# Side-chain choices in a minibinder for type II pantothenate kinase

This site on bacterial type II pantothenate kinase poses a mixed chemical problem. Its helices display mostly hydrophobic side chains, while the neighbouring loops combine greasy residues with polar groups and charges. A binder has to cover this surface while compensating for the water it strips from polar atoms.

Target sequence: MIIGIDIGGSTTKIVGFQDNKLLEPLSVEASDPVASASGALGKFINTYGLSINQVKLIRMTGVGASFIHKDILGIPVYKVEEFRALGHGGLYLSGLKRAVIVSMGTGTALVKAHGNCISHIGGTGVGGGTIMGLSKAMLNLTDFDNIISLAESGDLSQVDLSISDISMGDIGNLPPTLTASNFGKMSDKATKNDLLKAVLNMVFQTIGMMAVLAAKVEKDTEIVISGNLITIPQAMRTFNELSKLYKVKFHLPKYARYCTAIGAAISHSEKELNGK

Starting minibinder, 68 residues: SEVVELYKKILKESKEYAKKRKLSEIIKRVVVSSQFQNMIQFALLGGVTKEEFKEMFKEYLKFAKELL

The predicted pose of the binder on its target:
């Protein structure tokens, strides 16, 4: 059995391939990287009734992987570069031969993936950290699930300036409800729900537009999204609108949250291939 | 073009709202950052020329300097 682990800032994710079949992925809350990786392994083994000697190797990636030196509980650990894991995972999950792969974590990273060729396009600091940081600064809210729940009932028109607010008629192909200025029309009546919805809208519009530009530069129409923010309903609503406007397709494959962990598990390192 | 004039109007309206509402420094930086993304979106949707995009970018920089 081959295991992939992604030691992220907020969660540690674990996946396993047994006889080339992906077992249901698991996650644990992030803490000390060693504890998180070992805890994830223990949870995975116990959940599937495995023994530790059935695990041949672990492939590991993420910001926390640098704290893991050689092995976990006697199992060999091979490190996989995070962008390579992201790219391979995105193609694997989508079944596509080429795409732009987007990871929406604390910040956002974009890679071009074409077969075995994975290259980092770029990224933005905009992501989950932005949602949490602005929520705390504006409203002193720090609970992620509460923030997302409150945002779902918000009214964007209380916060954002739209095209229809400043134009009497159509201008080109611009939708009248398109945001003209984030936070450009903050009403005295804007509630905390309204403000949080505007933060989410801004974050996902920023990420989505960056993905569209990356796709156009790479002459691609396929975009695969991944990372923890995919669980936020606003994300796909925003990306579906961008798909219509820009004639691209945003894919949300099954297990997209585990994309980088899966990519790590299926990625061979030079050290492994040499058998040393 | 219609899109360039629209963008200029958006920047004017955004600046006036930010000053009238006395937005915090954090929110002002969010507004400035979002207007860069908005410039690109409107340029793509409106099919602007290189010269029109340069004009939009010049107006964006003026807006950012005045707001921040």
């Amino acid at each position: 059995m081959i295991i992939g682990i992604d030691i992220g800032g907020s969660t540690t994710k674990i996946v396993g391939f047994q006889d080339n079949k992906l077992l249901e992925p698991l996650s644990v809350e992030a803490s000390d990287p060693v504890a998180s990786a070992s805890g994830a392994l223990g949870k995975f083994i116990n959940t599937y009734g495995l023994s530790i000697n059935q695990v041949k190797l672990i492939r590991m990636t993420g910001v926390g992987a640098s704290f893991i030196h050689k092995d976990i509980l006697g199992i060999p650990v091979y490190k996989v570069e995070e962008f390579r894991a992201l790219g391979h995972g995105g193609l694997y999950l989508s079944g596509l031969k080429r795409a732009v792969i987007v990871s929406m974590g604390t910040g956002t990273a974009l890679v071009k993936a074409h077969g075995n060729c994975i290259s980092h396009i770029g990224g933005t600091g905009v992501g989950g950290g932005t949602i949490m940081g602005l929520s705390k600064a504006m409203l002193n809210l720090t609970d992620f699930d509460n923030i997302i729940s409150l945002a779902e009932s918000g009214d964007l028109s209380q916060v954002d300036l739209s095209i229809s607010d400043i134009s009497m008629g159509d201008i080109g192909n611009l939708p009248p409800t398109l945001t003209a200025s984030n936070f450009g029309k903050m009403s005295d009546k804007a509630t905390k729900n309204d403000l949080l919805k505007a933060v989410l809208n801004m974050v996902f519009q920023t990420i989505g537009m960056m993905a569209v530009l990356a796709a156009k530069v790479e002459k691609d129409t396929e975009i695969v999204i991944s990372g923890n923010l995919i669980t936020i309903p606003q994300a796909m609503r925003t990306f579906n609108e961008l798909s219509k406007l820009y004639k691209v397709k945003f894919h949300l494959p099954k297990y997209a949250r585990y994309c980088t962990a899966i990519g790590a598990a299926i990625s061979h390192s030079e050290k492994e291939l040499n058998g040393k | 073009s219609e899109v360039v004039e629209l963008y200029k109007k958006i920047l004017k309206e955004s600046k006036e709202y930010a000053k009238k509402r006395k937005l915090s420094e954090i929110i002002k930086r969010v507004v400035v950052s979002s207007q860069f993304q908005n410039m690109i979106q409107f340029a793509l949707l409106g099919g602007v020329t290189k010269e029109e995009f340069k004009e939009m970018f010049k107006e964006y920089l003026k807006f950012a300097k005045e707001l921040l």

All structures and shifts in binding described here come from computation, not experiment. Each mutant is made from, and compared with, the working design, meaning the best-ranked sequence up to that point.

## K9R

What happens when arginine replaces K9 in the binder's first helix?

Result: The mutant ranks about the same, and K9 stays. Either side chain lies against target I166 and hydrogen-bonds to its backbone. Both offer a long stem with a positive tip, so the guanidinium group appears to add nothing useful.

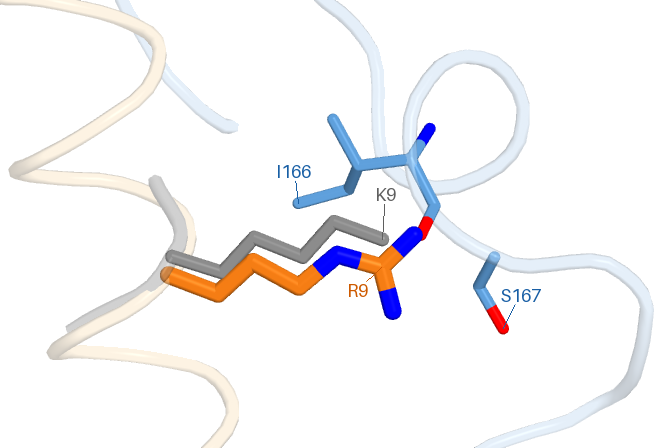
K9R beside target I166 and S167, with the old side chain gray, the new one orange and target residues blue. Here and below, any dashes link polar atoms that lie close in one sampled model; a bond that most other predictions lack is treated as absent in the text.

## I40V

Does shortening I40 to valine, in the binder's second helix, make a difference?

Result: Predicted binding is essentially unchanged, so the working design keeps I40. Isoleucine rests against target L213, whereas valine, one carbon smaller, only grazes it. That contact seems to contribute little.

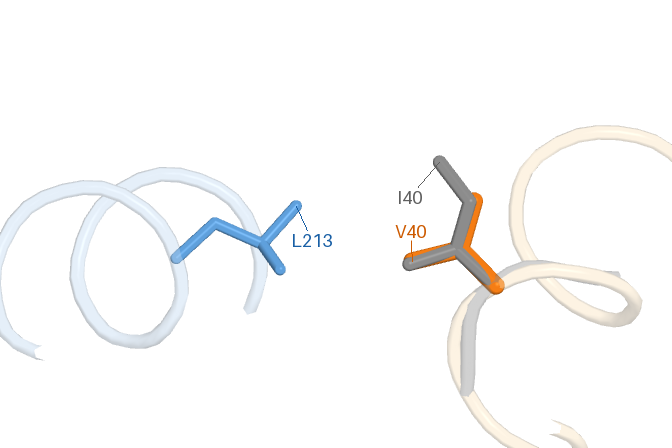
I40V next to target L213.

## L44V

One turn along the same helix, how does valine fare in place of L44?

Result: The ranking hardly moves, and the change is set aside. Leucine reaches target L213 and Y246, but valine reaches only L213. Binder Q41 also loses contact with target L178, and binder L45 with target L245. This end of the interface apparently tolerates some loosening.

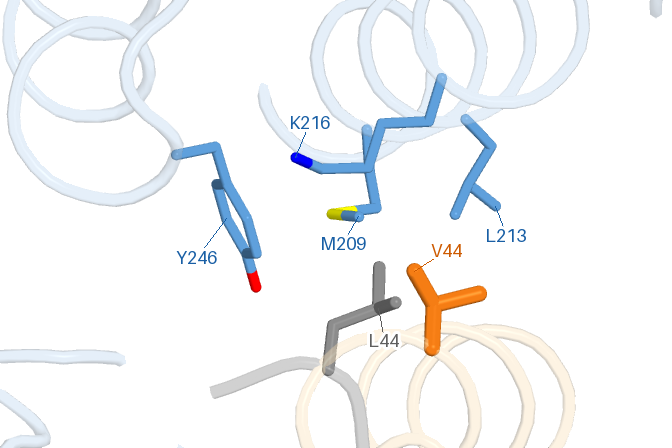
L44V among target M209, L213, K216 and Y246.

## S34T and Q35T

What follows when binder S34 and Q35, midway along the second helix, both become threonine?

Result: The pair ranks about level with the working design and is not kept. T34 retains serine's contact with target N182 and adds M202. At binder position 35, glutamine's hydrogen bonds to target S181 and the A180 backbone give way to a glancing touch on S181. A gain may offset a loss, or neither change may matter much.

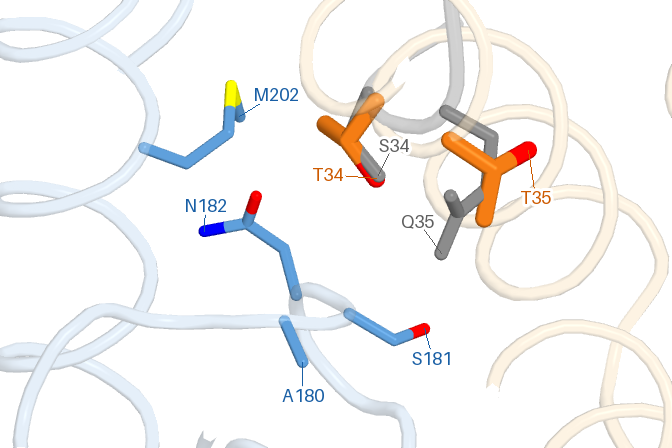
S34T and Q35T with target A180, S181, N182 and M202.

## L23Y

In the loop joining the binder's first and second helices, what does tyrosine do in place of L23?

Result: This mutant is expected to be a stronger binder and becomes the working design. Leucine only brushes target F183 and M186. Tyrosine settles against M186 and hydrogen-bonds to the backbone of both residues. Its ring supplies packing surface and its hydroxyl can both donate and accept, which probably explains the gain. The improvement comes even though binder Q35 loses its bond to target A180 and binder L45 parts from target L245.

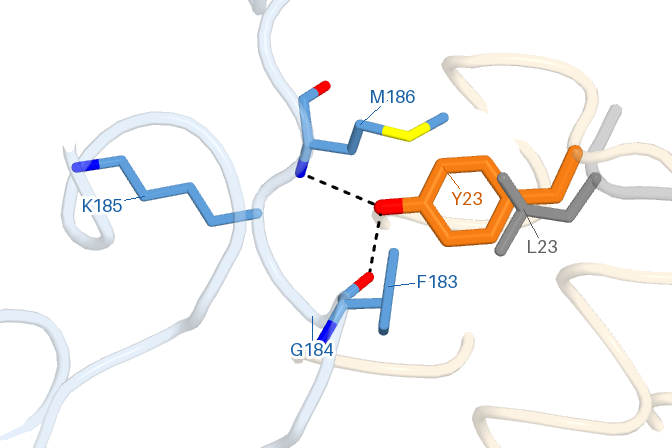
L23Y alongside target F183, G184, K185 and M186.

## L6K and Q35N

How does the binder respond to lysine at L6, in the first helix, together with asparagine at Q35?

Result: The mutant ranks lower, and both changes are dropped. In the working design, L6 nestles against target I166 and I171, and Q35 hydrogen-bonds to target S181. The mutant cannot be placed reliably on the target, so its contacts are unknown. A charge beside isoleucines could be costly, as could a shorter amide, but neither change can be singled out.

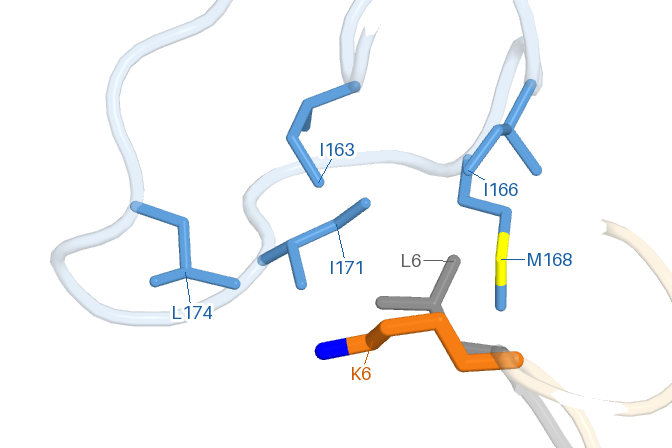
L6K with target I163, I166, M168, I171 and L174.

## Q37V

What comes of exchanging polar Q37, in the binder's second helix, for valine?

Result: Valine ranks higher and is carried forward. Both residues contact target T206 and M209, so the contacts alone do not explain the difference. Plausibly, a compact hydrocarbon suits the methionine and the threonine methyl group better than an amide that must shed water without gaining a bond to the target.

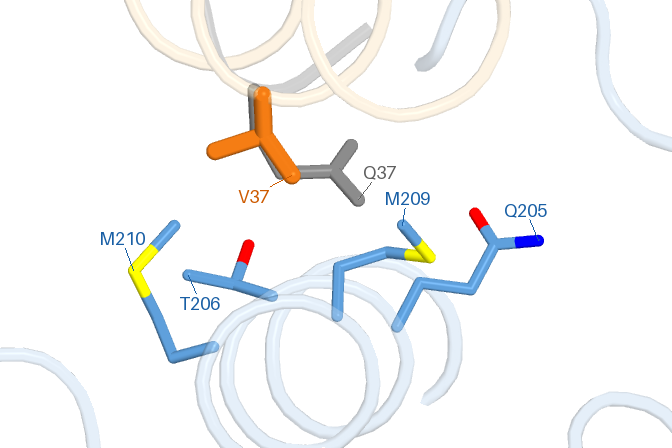
Q37V facing target Q205, T206, M209 and M210.

## I27K

Near the start of the binder's second helix, what is the effect of turning I27 into lysine?

Result: A far weaker binder is expected, so I27 remains. Isoleucine sits against target M138 and F183, while lysine leaves both and meets M186. The likely difficulty is that this hydrophobic patch offers nothing to compensate a charged amino group.

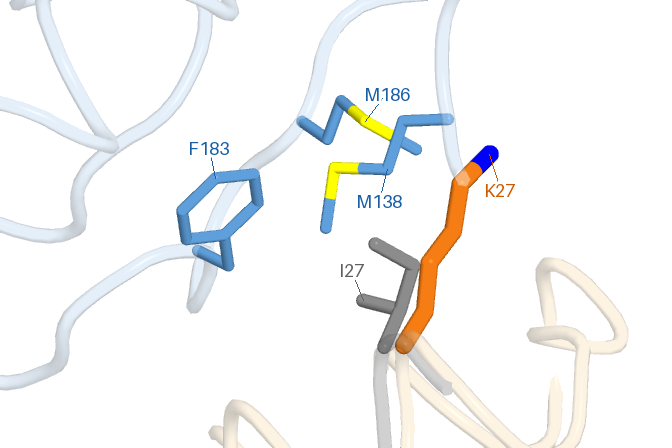
I27K near target M138, F183 and M186.

## S34N

How does asparagine compare with serine at binder position 34?

Result: It ranks far lower, and serine stays. Asparagine preserves the contacts with target N182 and M202 and adds a hydrogen bond to N182, while binder Y17 gains contact with target G184. These contacts do not account for the drop. Since threonine is tolerated alongside Q35T, one possibility is that a small hydroxyl side chain fits where a larger amide is costly to bury.

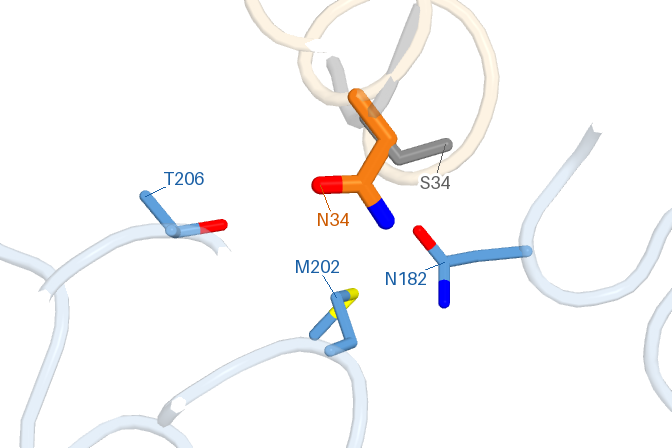
S34N with target N182, M202 and T206.

## S34M and N38Y

What if binder S34 becomes methionine while N38, a helical turn away, becomes tyrosine?

Result: The ranking falls steeply, and neither change is kept. M34 touches target N182 and M202, as serine does. Y38 trades asparagine's hydrogen bond to the target A180 backbone for packing against A180 and a bond to target Q205.

Elsewhere, binder E13, Y23 and I26 pick up contacts, but binder V37 loses target T206 and M209. The bulkier pair may shift the helix out of its seat, though the share due to each change is unknown.

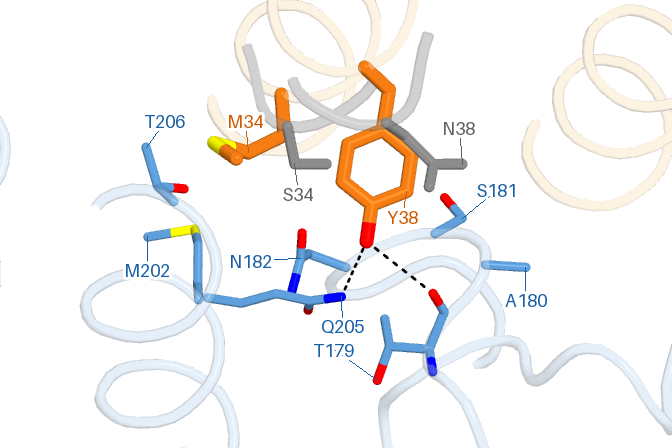
S34M and N38Y amid target residues including A180, N182, M202 and Q205.

## I27V

Back at binder position 27, what does valine do?

Result: No clear shift in binding is predicted, and I27 is retained. Valine holds on to target F183 and exchanges M138 for M186. Because it gives up M138 without an evident penalty, lysine's poor showing more likely reflects its charge or its loss of target F183.

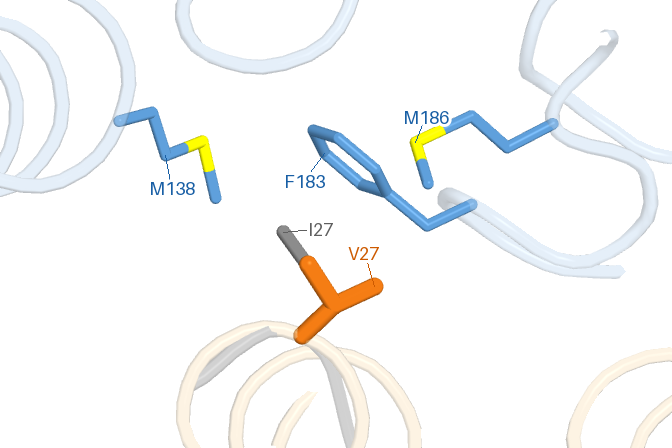
I27V beside target M138, F183 and M186.

## S14T

In the binder's first helix, what is the effect of the extra methyl group when S14 becomes threonine?

Result: The mutant ranks higher, and T14 joins the working design. The hydrogen bond to target S181 persists. The new contacts arise elsewhere, between binder I10 and target S181 and between binder I26 and target A137. The methyl group may steady the hydroxyl or subtly adjust how the helices sit.

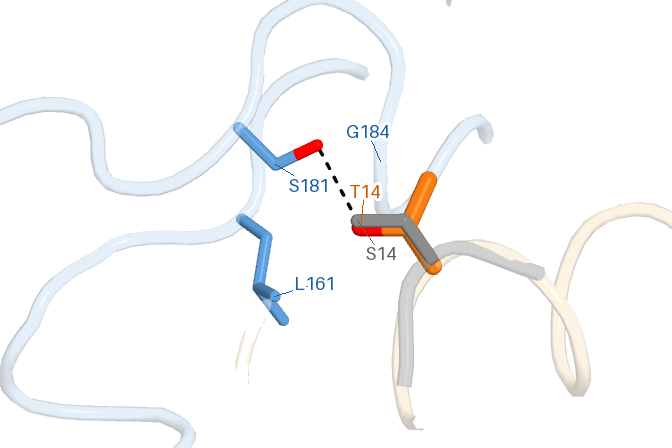
S14T with target L161, S181 and G184.

## Q35F

How does an aromatic ring fare when binder Q35 becomes phenylalanine?

Result: This is expected to be a weaker binder, so Q35 stays. Phenylalanine leans on target S181 but cannot reproduce glutamine's hydrogen bond. Binder I10 also loses target S181, although binder Q41 gains target L178. The earlier mutant carrying T35 lacks the bond too and holds its rank, so a bulky nonpolar ring at this polar spot may matter more than the missing bond alone.

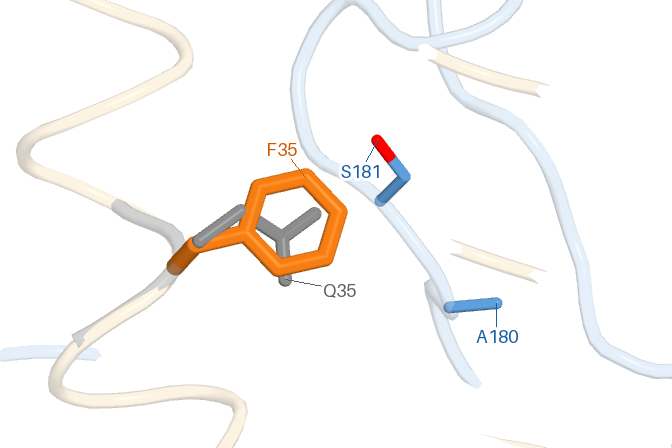
Q35F next to target A180 and S181.

## E13T and N38K

What happens when binder E13, in the first helix, becomes threonine and N38, in the second, becomes lysine?

Result: Together they rank higher, and both are adopted. T13 keeps glutamate's contact with target I166 and adds L161. K38 gives up asparagine's bond to the target A180 backbone, lies along target T179 and A180, and hydrogen-bonds to the T179 backbone and to Q205. Binder T14 and Y17 gain contact with target G184, while binder I10 loses target S181 and binder Y17 loses target M186.

Threonine may suit its hydrophobic neighbours better than a carboxylate does, and lysine's flexible reach may help it link a target loop and helix. Neither is tested alone, so the credit belongs to the pair.

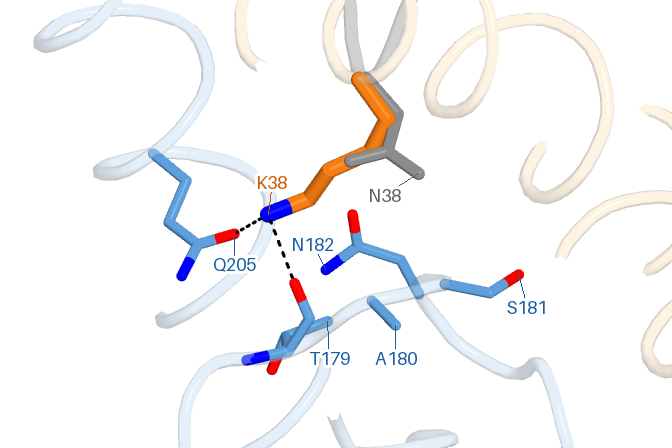
N38K among target T179, A180, S181, N182 and Q205.

## The resulting design

The best design overall carries E13T, S14T, L23Y, Q37V and N38K. It ranks far higher than the start, and its interface is predicted with confidence.

Final sequence: SEVVELYKKILKTTKEYAKKRKYSEIIKRVVVSSQFVKMIQFALLGGVTKEEFKEMFKEYLKFAKELL

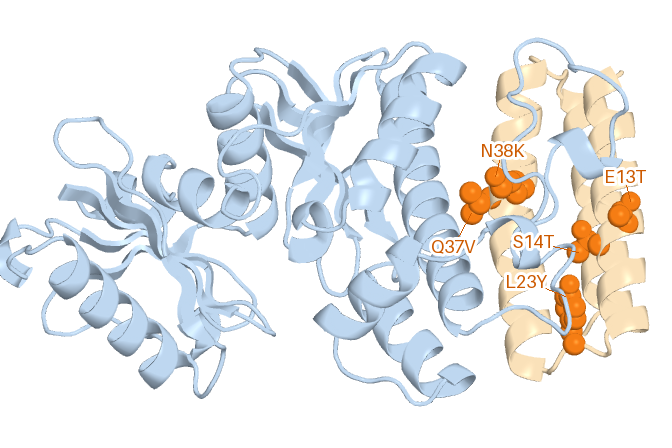
The whole final complex, with the target pale blue, the binder pale orange and side chains that differ from the start as orange spheres.

## What this target wants from a binder

The predictions favor nonpolar side chains against the target's hydrophobic patches: isoleucine or valine at binder position 27 against target F183, and valine at 37 against target T206 and M209. In the modelled complex, binder L6 and I10 also cover target I166, binder V30 and V31 meet target F183, and binder L44 and L45 meet target Y246. Trimming binder position 40 or 44 to valine makes little difference.

Along the target loop from T179 to M186, the favored side chains combine hydrogen bonding with a suitable shape. On the binder, these are tyrosine at 23, threonine at 14, glutamine at 35 and, paired with threonine at 13, lysine at 38. At binder position 9, lysine and arginine serve about equally.

The predictions argue against lysine at binder position 27, asparagine at 34 and phenylalanine at 35, as well as L6K with Q35N and S34M with N38Y. Position 34 appears best kept small, even when a larger side chain offers an extra hydrogen bond.